A proline in a short helix near the target's C-terminus marks the middle of this site, flanked by nonpolar side chains and acidic residues. The target is a thioesterase family protein from Spirochaetales, possibly one domain of it, and the binder is an 84-residue minibinder that meets it with two helices. All structures here are computed, so every effect on binding is a prediction rather than a measurement.

Target sequence: MTHTFYVEVRSYELDAYNHVNNSVYLNYLEYARMQFLKKIGFDYVGMIEEGYMLYVSHIDIKYKHSAKLYDKLAIEVTHIDLGKVSGTFLQVIKNEEGKVCAEAKVTWACVDSTGRPVKIPEKYLVPGLEPELQP

Starting binder: SEERMEAYLEEMREYFRRLKRRLEDHGVDPRSPKGRKAIRRMRKFLRVFRERYPGYRASPGDPPDGERPNPDAAERWLDEVERR

Co-folded model of the target and the binder:
């Protein structure tokens, strides 16, 4: 299921061309993923306290329409793949006109305290992490 | 916490509704690899929910996907679907 979160572009996020700096889009993506985990009831703090870590291993991002000061951006988050020790988010950032500003696939992995890839413990798996069922 | 439980219930209800549509409306065979996988995942979510939130109660007549989702009704529905 896709959940949408919002940010408004601030002045210190701009580059010399008065467009949102390409690195700032990664911050928007991360903000939206953290809000997604909260929205679906994922116990992120509990996992950290038990010695697990979720980390981003790969980001494939495409920059399309430039975002500008005061744009209100809609950040879509969909969990599209869930493997044994990893998963992939699809995230799309749109402006108020519906133009796509950025599109990204974000791959994450679960590791234990030694950095070894491990399955997410079953007690932390929530229905909101399941990829969308195809008809 | 109660907030986390409510979030789990909402997401579980949505997963059940999507599963039901897939099996009833789109003709996915519950015995197919995809159908069995989706049902197995639904049963896991119900088991984890009961383990995590053992104090949760629904009324006996509450449906699987109503305002107060009934995990026992969801299990019975899955049992019936697998028998068809």

Problem: In the binder's first helix, Arg4 rests against target Gly41 and forms a salt bridge with Asp43, while Glu11 hydrogen-bonds to target His3 and touches Ile40, Pro127 and Gly128. What do R4I and E11F do together?

Solution: Predicted binding is weaker, and the starting design remains the current lead. The model cannot place this variant reliably. Losing the charge pair or crowding position 11 could each be responsible.

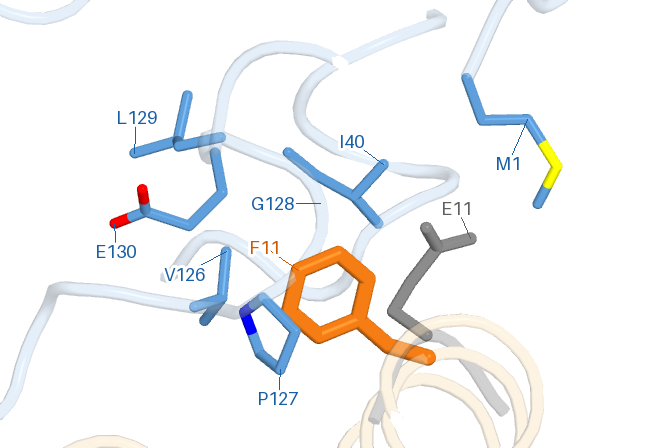
E11F, laid onto the earlier design's pose near target Ile40, Pro127 and Gly128, with the old side chain gray, the new one orange and target residues blue. In every panel, a dashed line is a polar contact in that particular model; the text goes by what most predictions agree on, which may be fewer bonds.

Problem: Binder Arg22 lies along target Gln134 and Pro135, hydrogen-bonding to the Gln134 backbone, and Lys44, in the second helix, touches target Glu122. How does a variant with R22L and K44R fare?

Solution: It is more likely to bind, by the model, and becomes the current lead. Leu22 stays against Pro135, and Arg44 adds a salt bridge to target Glu130. Binder Lys34 gains a hydrogen bond to the Pro135 backbone, though Phe45 leaves target Val126. Leucine may suit the proline ring, and arginine offers longer reach, but neither change can be credited alone.

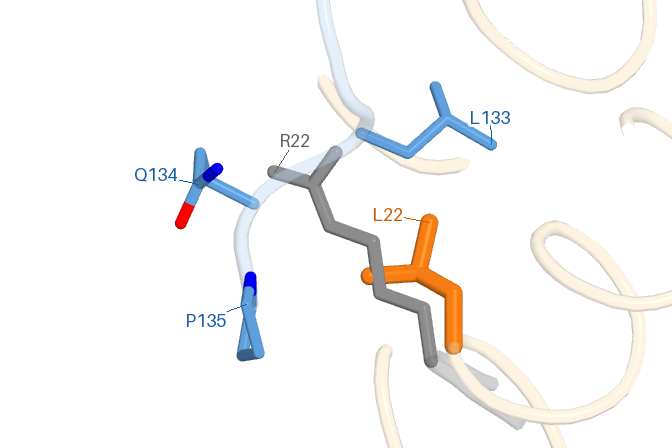
R22L beside target Leu133, Gln134 and Pro135.

Problem: Binder His26 touches target Pro135, and binder Val48 sits against target Glu122 and Lys123. What follows from H26L with V48H?

Solution: The pair is predicted to destabilize the complex and is dropped. Leu26 still meets Pro135, but His48 touches only Glu122. Binder Arg47 loses its salt bridge to Glu122, while Phe45 regains target Val126. The larger histidine may disturb its neighbors, although Leu26 could share the blame.

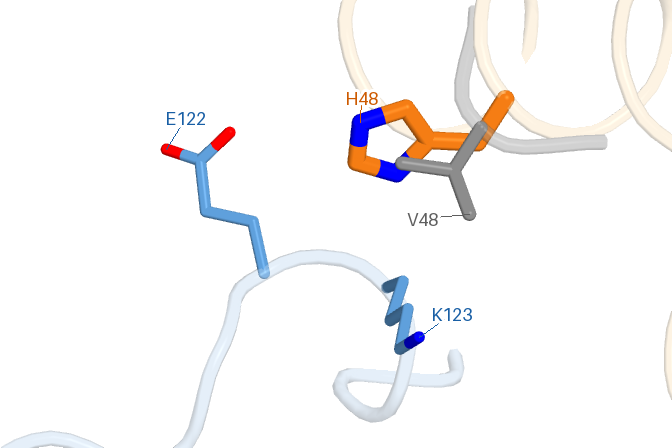
V48H next to target Glu122 and Lys123.

Problem: Met12, in the binder's first helix, leans on the target's central proline, Pro127. Does M12V help or hurt?

Solution: It is expected to hurt, so methionine stays. Val12 still reaches Pro127, binder Tyr15 joins it there and Phe45 meets target Val126, but binder Ala7 parts from target Ile40. A short, branched side chain, less favorable in helices, may alter how this helix sits.

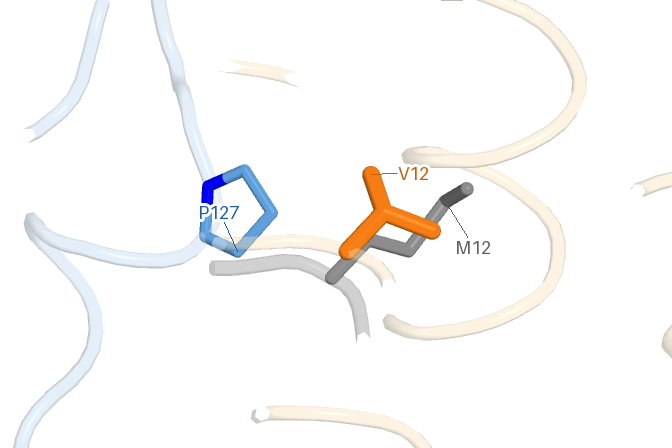
M12V facing target Pro127.

Problem: Binder His26 meets Pro135 at the very end of the target chain. What is the effect of H26R?

Solution: This change is predicted to diminish binding and is set aside. Arg26 touches the same proline, so the contacts do not explain the loss.

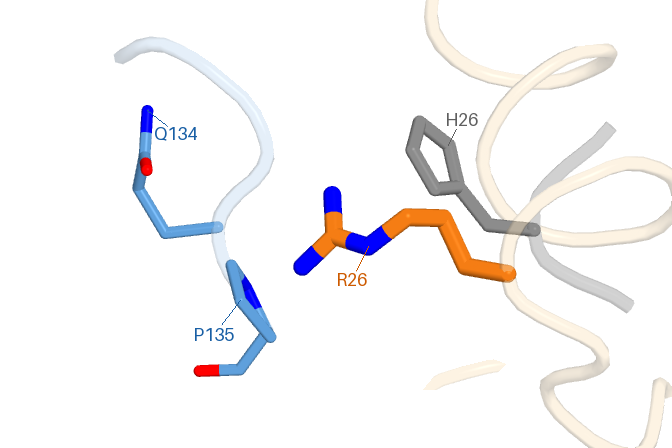
H26R near target Gln134 and Pro135.

Problem: Binder Arg18 touches target Met1 and forms a salt bridge with Glu132, while Val48 contacts target Glu122 and Lys123. What happens with R18W and V48Q?

Solution: By the model, this variant is far less likely to bind, and the current lead stands. No dependable arrangement of the complex emerges. Tryptophan may be too bulky here, but its effect cannot be separated from that of Gln48.

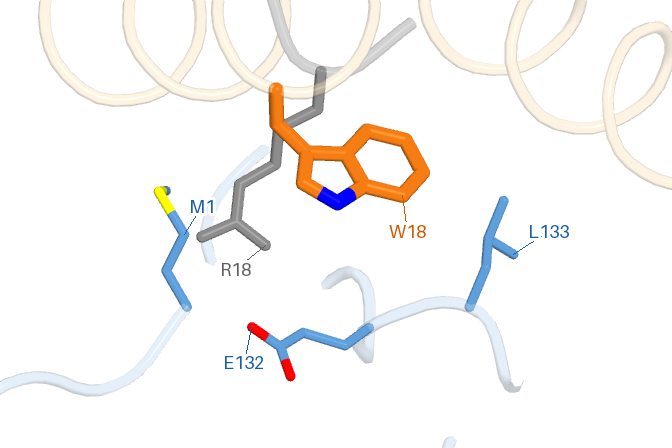
R18W with target Met1, Glu132 and Leu133.

Problem: Binder Arg4 lies against target Gly41 and Asp43, pairing with the aspartate's charge. How does R4K compare?

Solution: Predicted binding weakens, so arginine is retained. Lys4 keeps the salt bridge but loses the close packing, and binder Ala7 and Val48 lose touch with target Ile40 and Glu122, respectively. Arginine's broad, flat tip seems to supply a fit that charge alone does not.

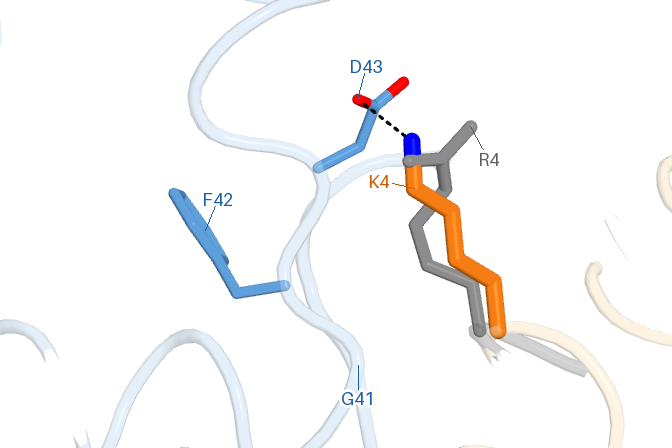
R4K alongside target Gly41, Phe42 and Asp43.

Problem: Ala7, in the binder's first helix, sets its methyl group against target Ile40. What does A7Q do?

Solution: Predicted binding is about the same, and the change is not adopted. Gln7 trades Ile40 for target Gly41 and a hydrogen bond to the Lys38 backbone, while binder Lys34 picks up target Gln134. The gains and the loss may cancel.

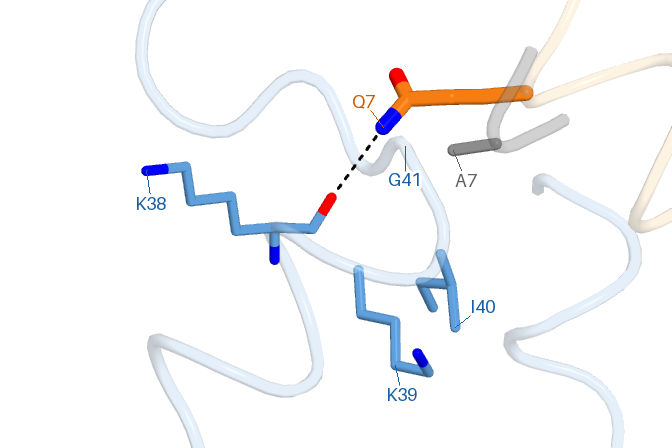
A7Q by target Lys38, Ile40 and Gly41.

Problem: From the binder's second helix, Phe45 covers target Pro127 and Glu130. How does the complex respond to F45S?

Solution: The change is predicted to destabilize it, and phenylalanine stays. Ser45 only grazes Pro127, probably because it is too small to fill the ring's place.

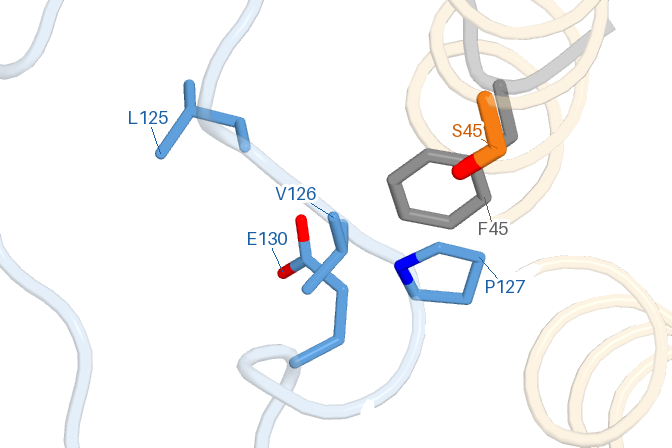
F45S opposite target Val126, Pro127 and Glu130.

Problem: Binder Arg4 contacts target Gly41 and makes its salt bridge with Asp43. What comes of R4E?

Solution: The variant is less likely to bind, by the model, and is discarded. Glu4 puts a negative charge close to Asp43, plausibly turning attraction into repulsion. In the second helix, Phe45 gains target Val126, but Val48 leaves target Glu122 and Arg52 loses a hydrogen bond to the target's Lys123 backbone.

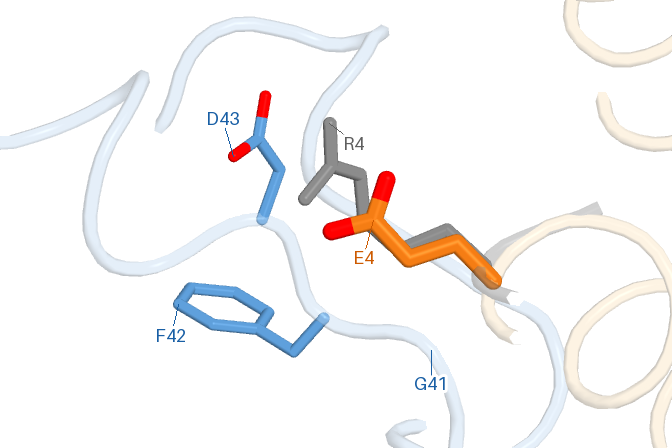
R4E near target Gly41 and Asp43.

Problem: In the current lead, Glu11 lies against target Ile40, Pro127 and Gly128. What does E11I bring?

Solution: Predicted binding is far weaker, so the current lead is unchanged. The model finds no convincing placement for the binder. Although the patch is largely nonpolar, it may leave too little room for a side chain that branches close to the backbone.

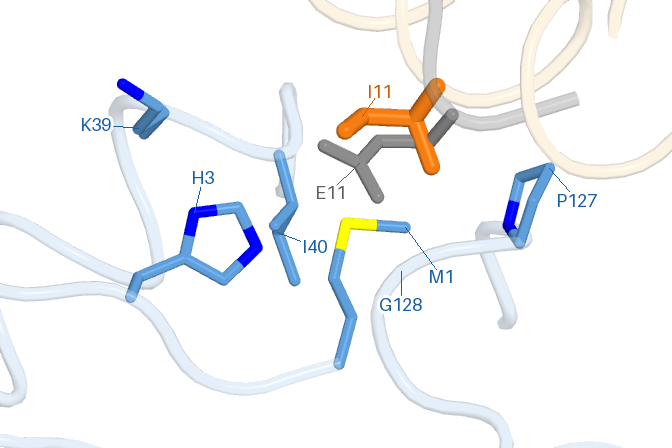
E11I among target His3, Ile40, Pro127 and Gly128.

Problem: Binder Arg18 reaches target Met1 and pairs with the charge of Glu132. How does R18Q fare?

Solution: It is predicted to boost binding greatly, and the variant becomes the current lead. Gln18 gives up the salt bridge and Met1, but nestles against target Glu132 and Leu133 and hydrogen-bonds to the Leu133 backbone. Binder Ala38 also meets Leu133, while Val48 leaves target Glu122. The shorter amide may let the target's tail settle closer, which could outweigh a charge pair.

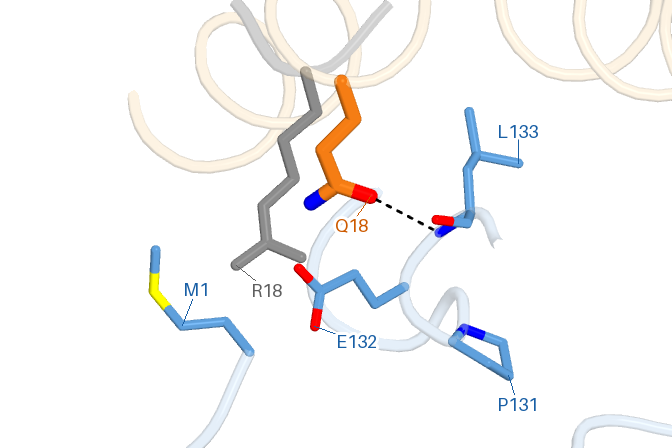
R18Q beside target Met1, Glu132 and Leu133.

Problem: Binder Ala7 still rests on target Ile40. What is the result of A7E?

Solution: This change is expected to hurt badly and is not kept. Glu7 touches target Lys39 and Gly41 in place of Ile40. Since the similarly sized glutamine is tolerated in an earlier lead, charge is the likelier cause, though the contacts do not reveal why.

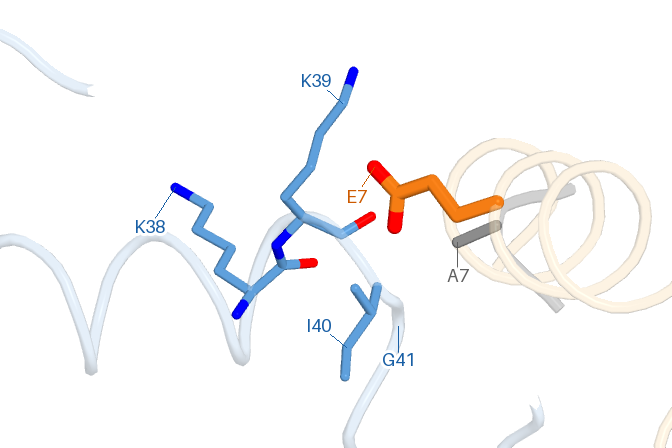
A7E next to target Lys39, Ile40 and Gly41.

Problem: Tyr15, in the binder's first helix, spans target Glu130 and Leu133. What happens with Y15M?

Solution: The model rates the variant far less likely to bind, so tyrosine remains. The modeled complex is too uncertain to show new contacts. A flexible methionine may be unable to support the target's tail as a rigid aromatic ring does.

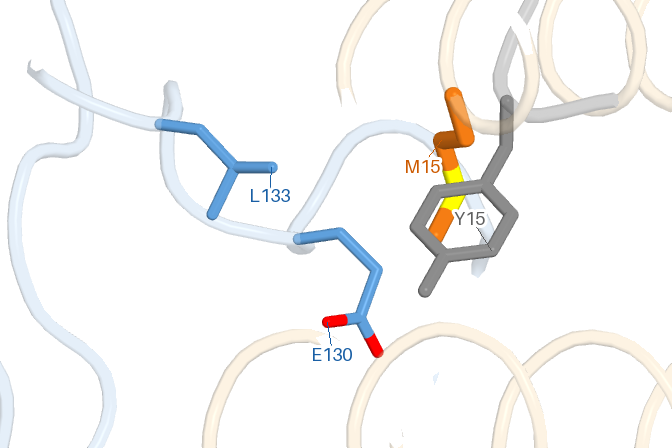
Y15M with target Glu130 and Leu133.

Problem: Binder Glu11 continues to touch target Ile40, Pro127 and Gly128. Does E11G help or hurt?

Solution: Predicted binding is stronger, making this variant the current lead. Gly11 only brushes Pro127 and Gly128, and binder Val48 returns to target Glu122. Glycine usually costs a helix some stability, so the gain suggests relief of crowding or of an awkwardly placed charge. Crowding would also fit the isoleucine and phenylalanine variants.

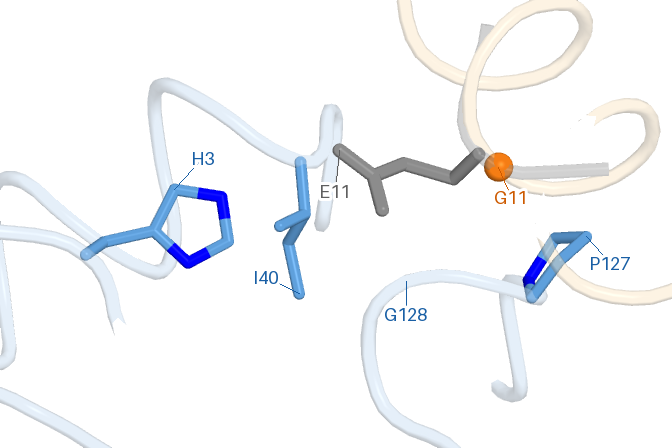
E11G facing target Ile40, Pro127 and Gly128.

Problem: Binder His26 remains against target Pro135. What does H26Y do?

Solution: Predicted binding is essentially unchanged, and histidine stays. Tyr26 meets the same proline, and binder Leu19 gains contact with target Leu133. Either flat ring seems to serve here.

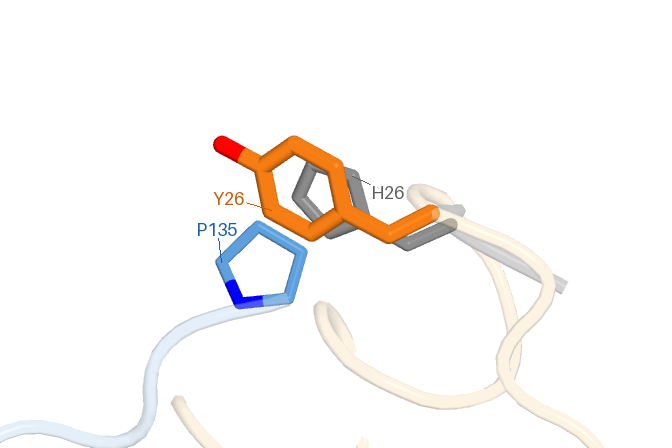
H26Y beside target Pro135.

The best design overall carries E11G, R18Q, R22L and K44R. Its interface is modeled with confidence, and its predicted binding is far stronger than that of the starting design.

Final binder: SEERMEAYLEGMREYFRQLKRLLEDHGVDPRSPKGRKAIRRMRRFLRVFRERYPGYRASPGDPPDGERPNPDAAERWLDEVERR

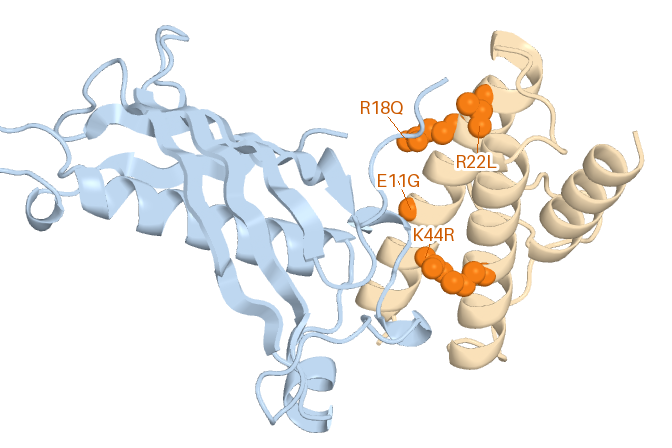
The whole final complex, with the target pale blue, the binder pale orange and the side chains that differ from the start as orange spheres.

The predictions favor a binder that surrounds target Pro127 with sizable nonpolar side chains, namely Met12, Phe45 and the untested Tyr8, while keeping position 11 as small as glycine. Toward one end of the site they favor arginine at binder position 4, opposite target Asp43, and an uncharged alanine or glutamine at 7.

Along the target's tail, they favor tyrosine at binder position 15, glutamine at 18 to hydrogen-bond to the Leu133 backbone, and histidine or tyrosine at 26. Binder Leu22 and Arg44 are supported only as a pair, and the Arg44 salt bridge is absent from the final model. There, binder Arg41 and Arg47 pair with target Glu130 and Glu122, respectively, and Val48 rests against Glu122.

The changes to avoid, by the model, are negative charge at binder position 4 or 7, lysine at 4, bulky nonpolar side chains at 11, valine at 12, arginine at 26 and loss of the ring at 15 or 45. Tryptophan at 18 and larger polar residues at 48 are also suspect, though they appear only alongside other changes.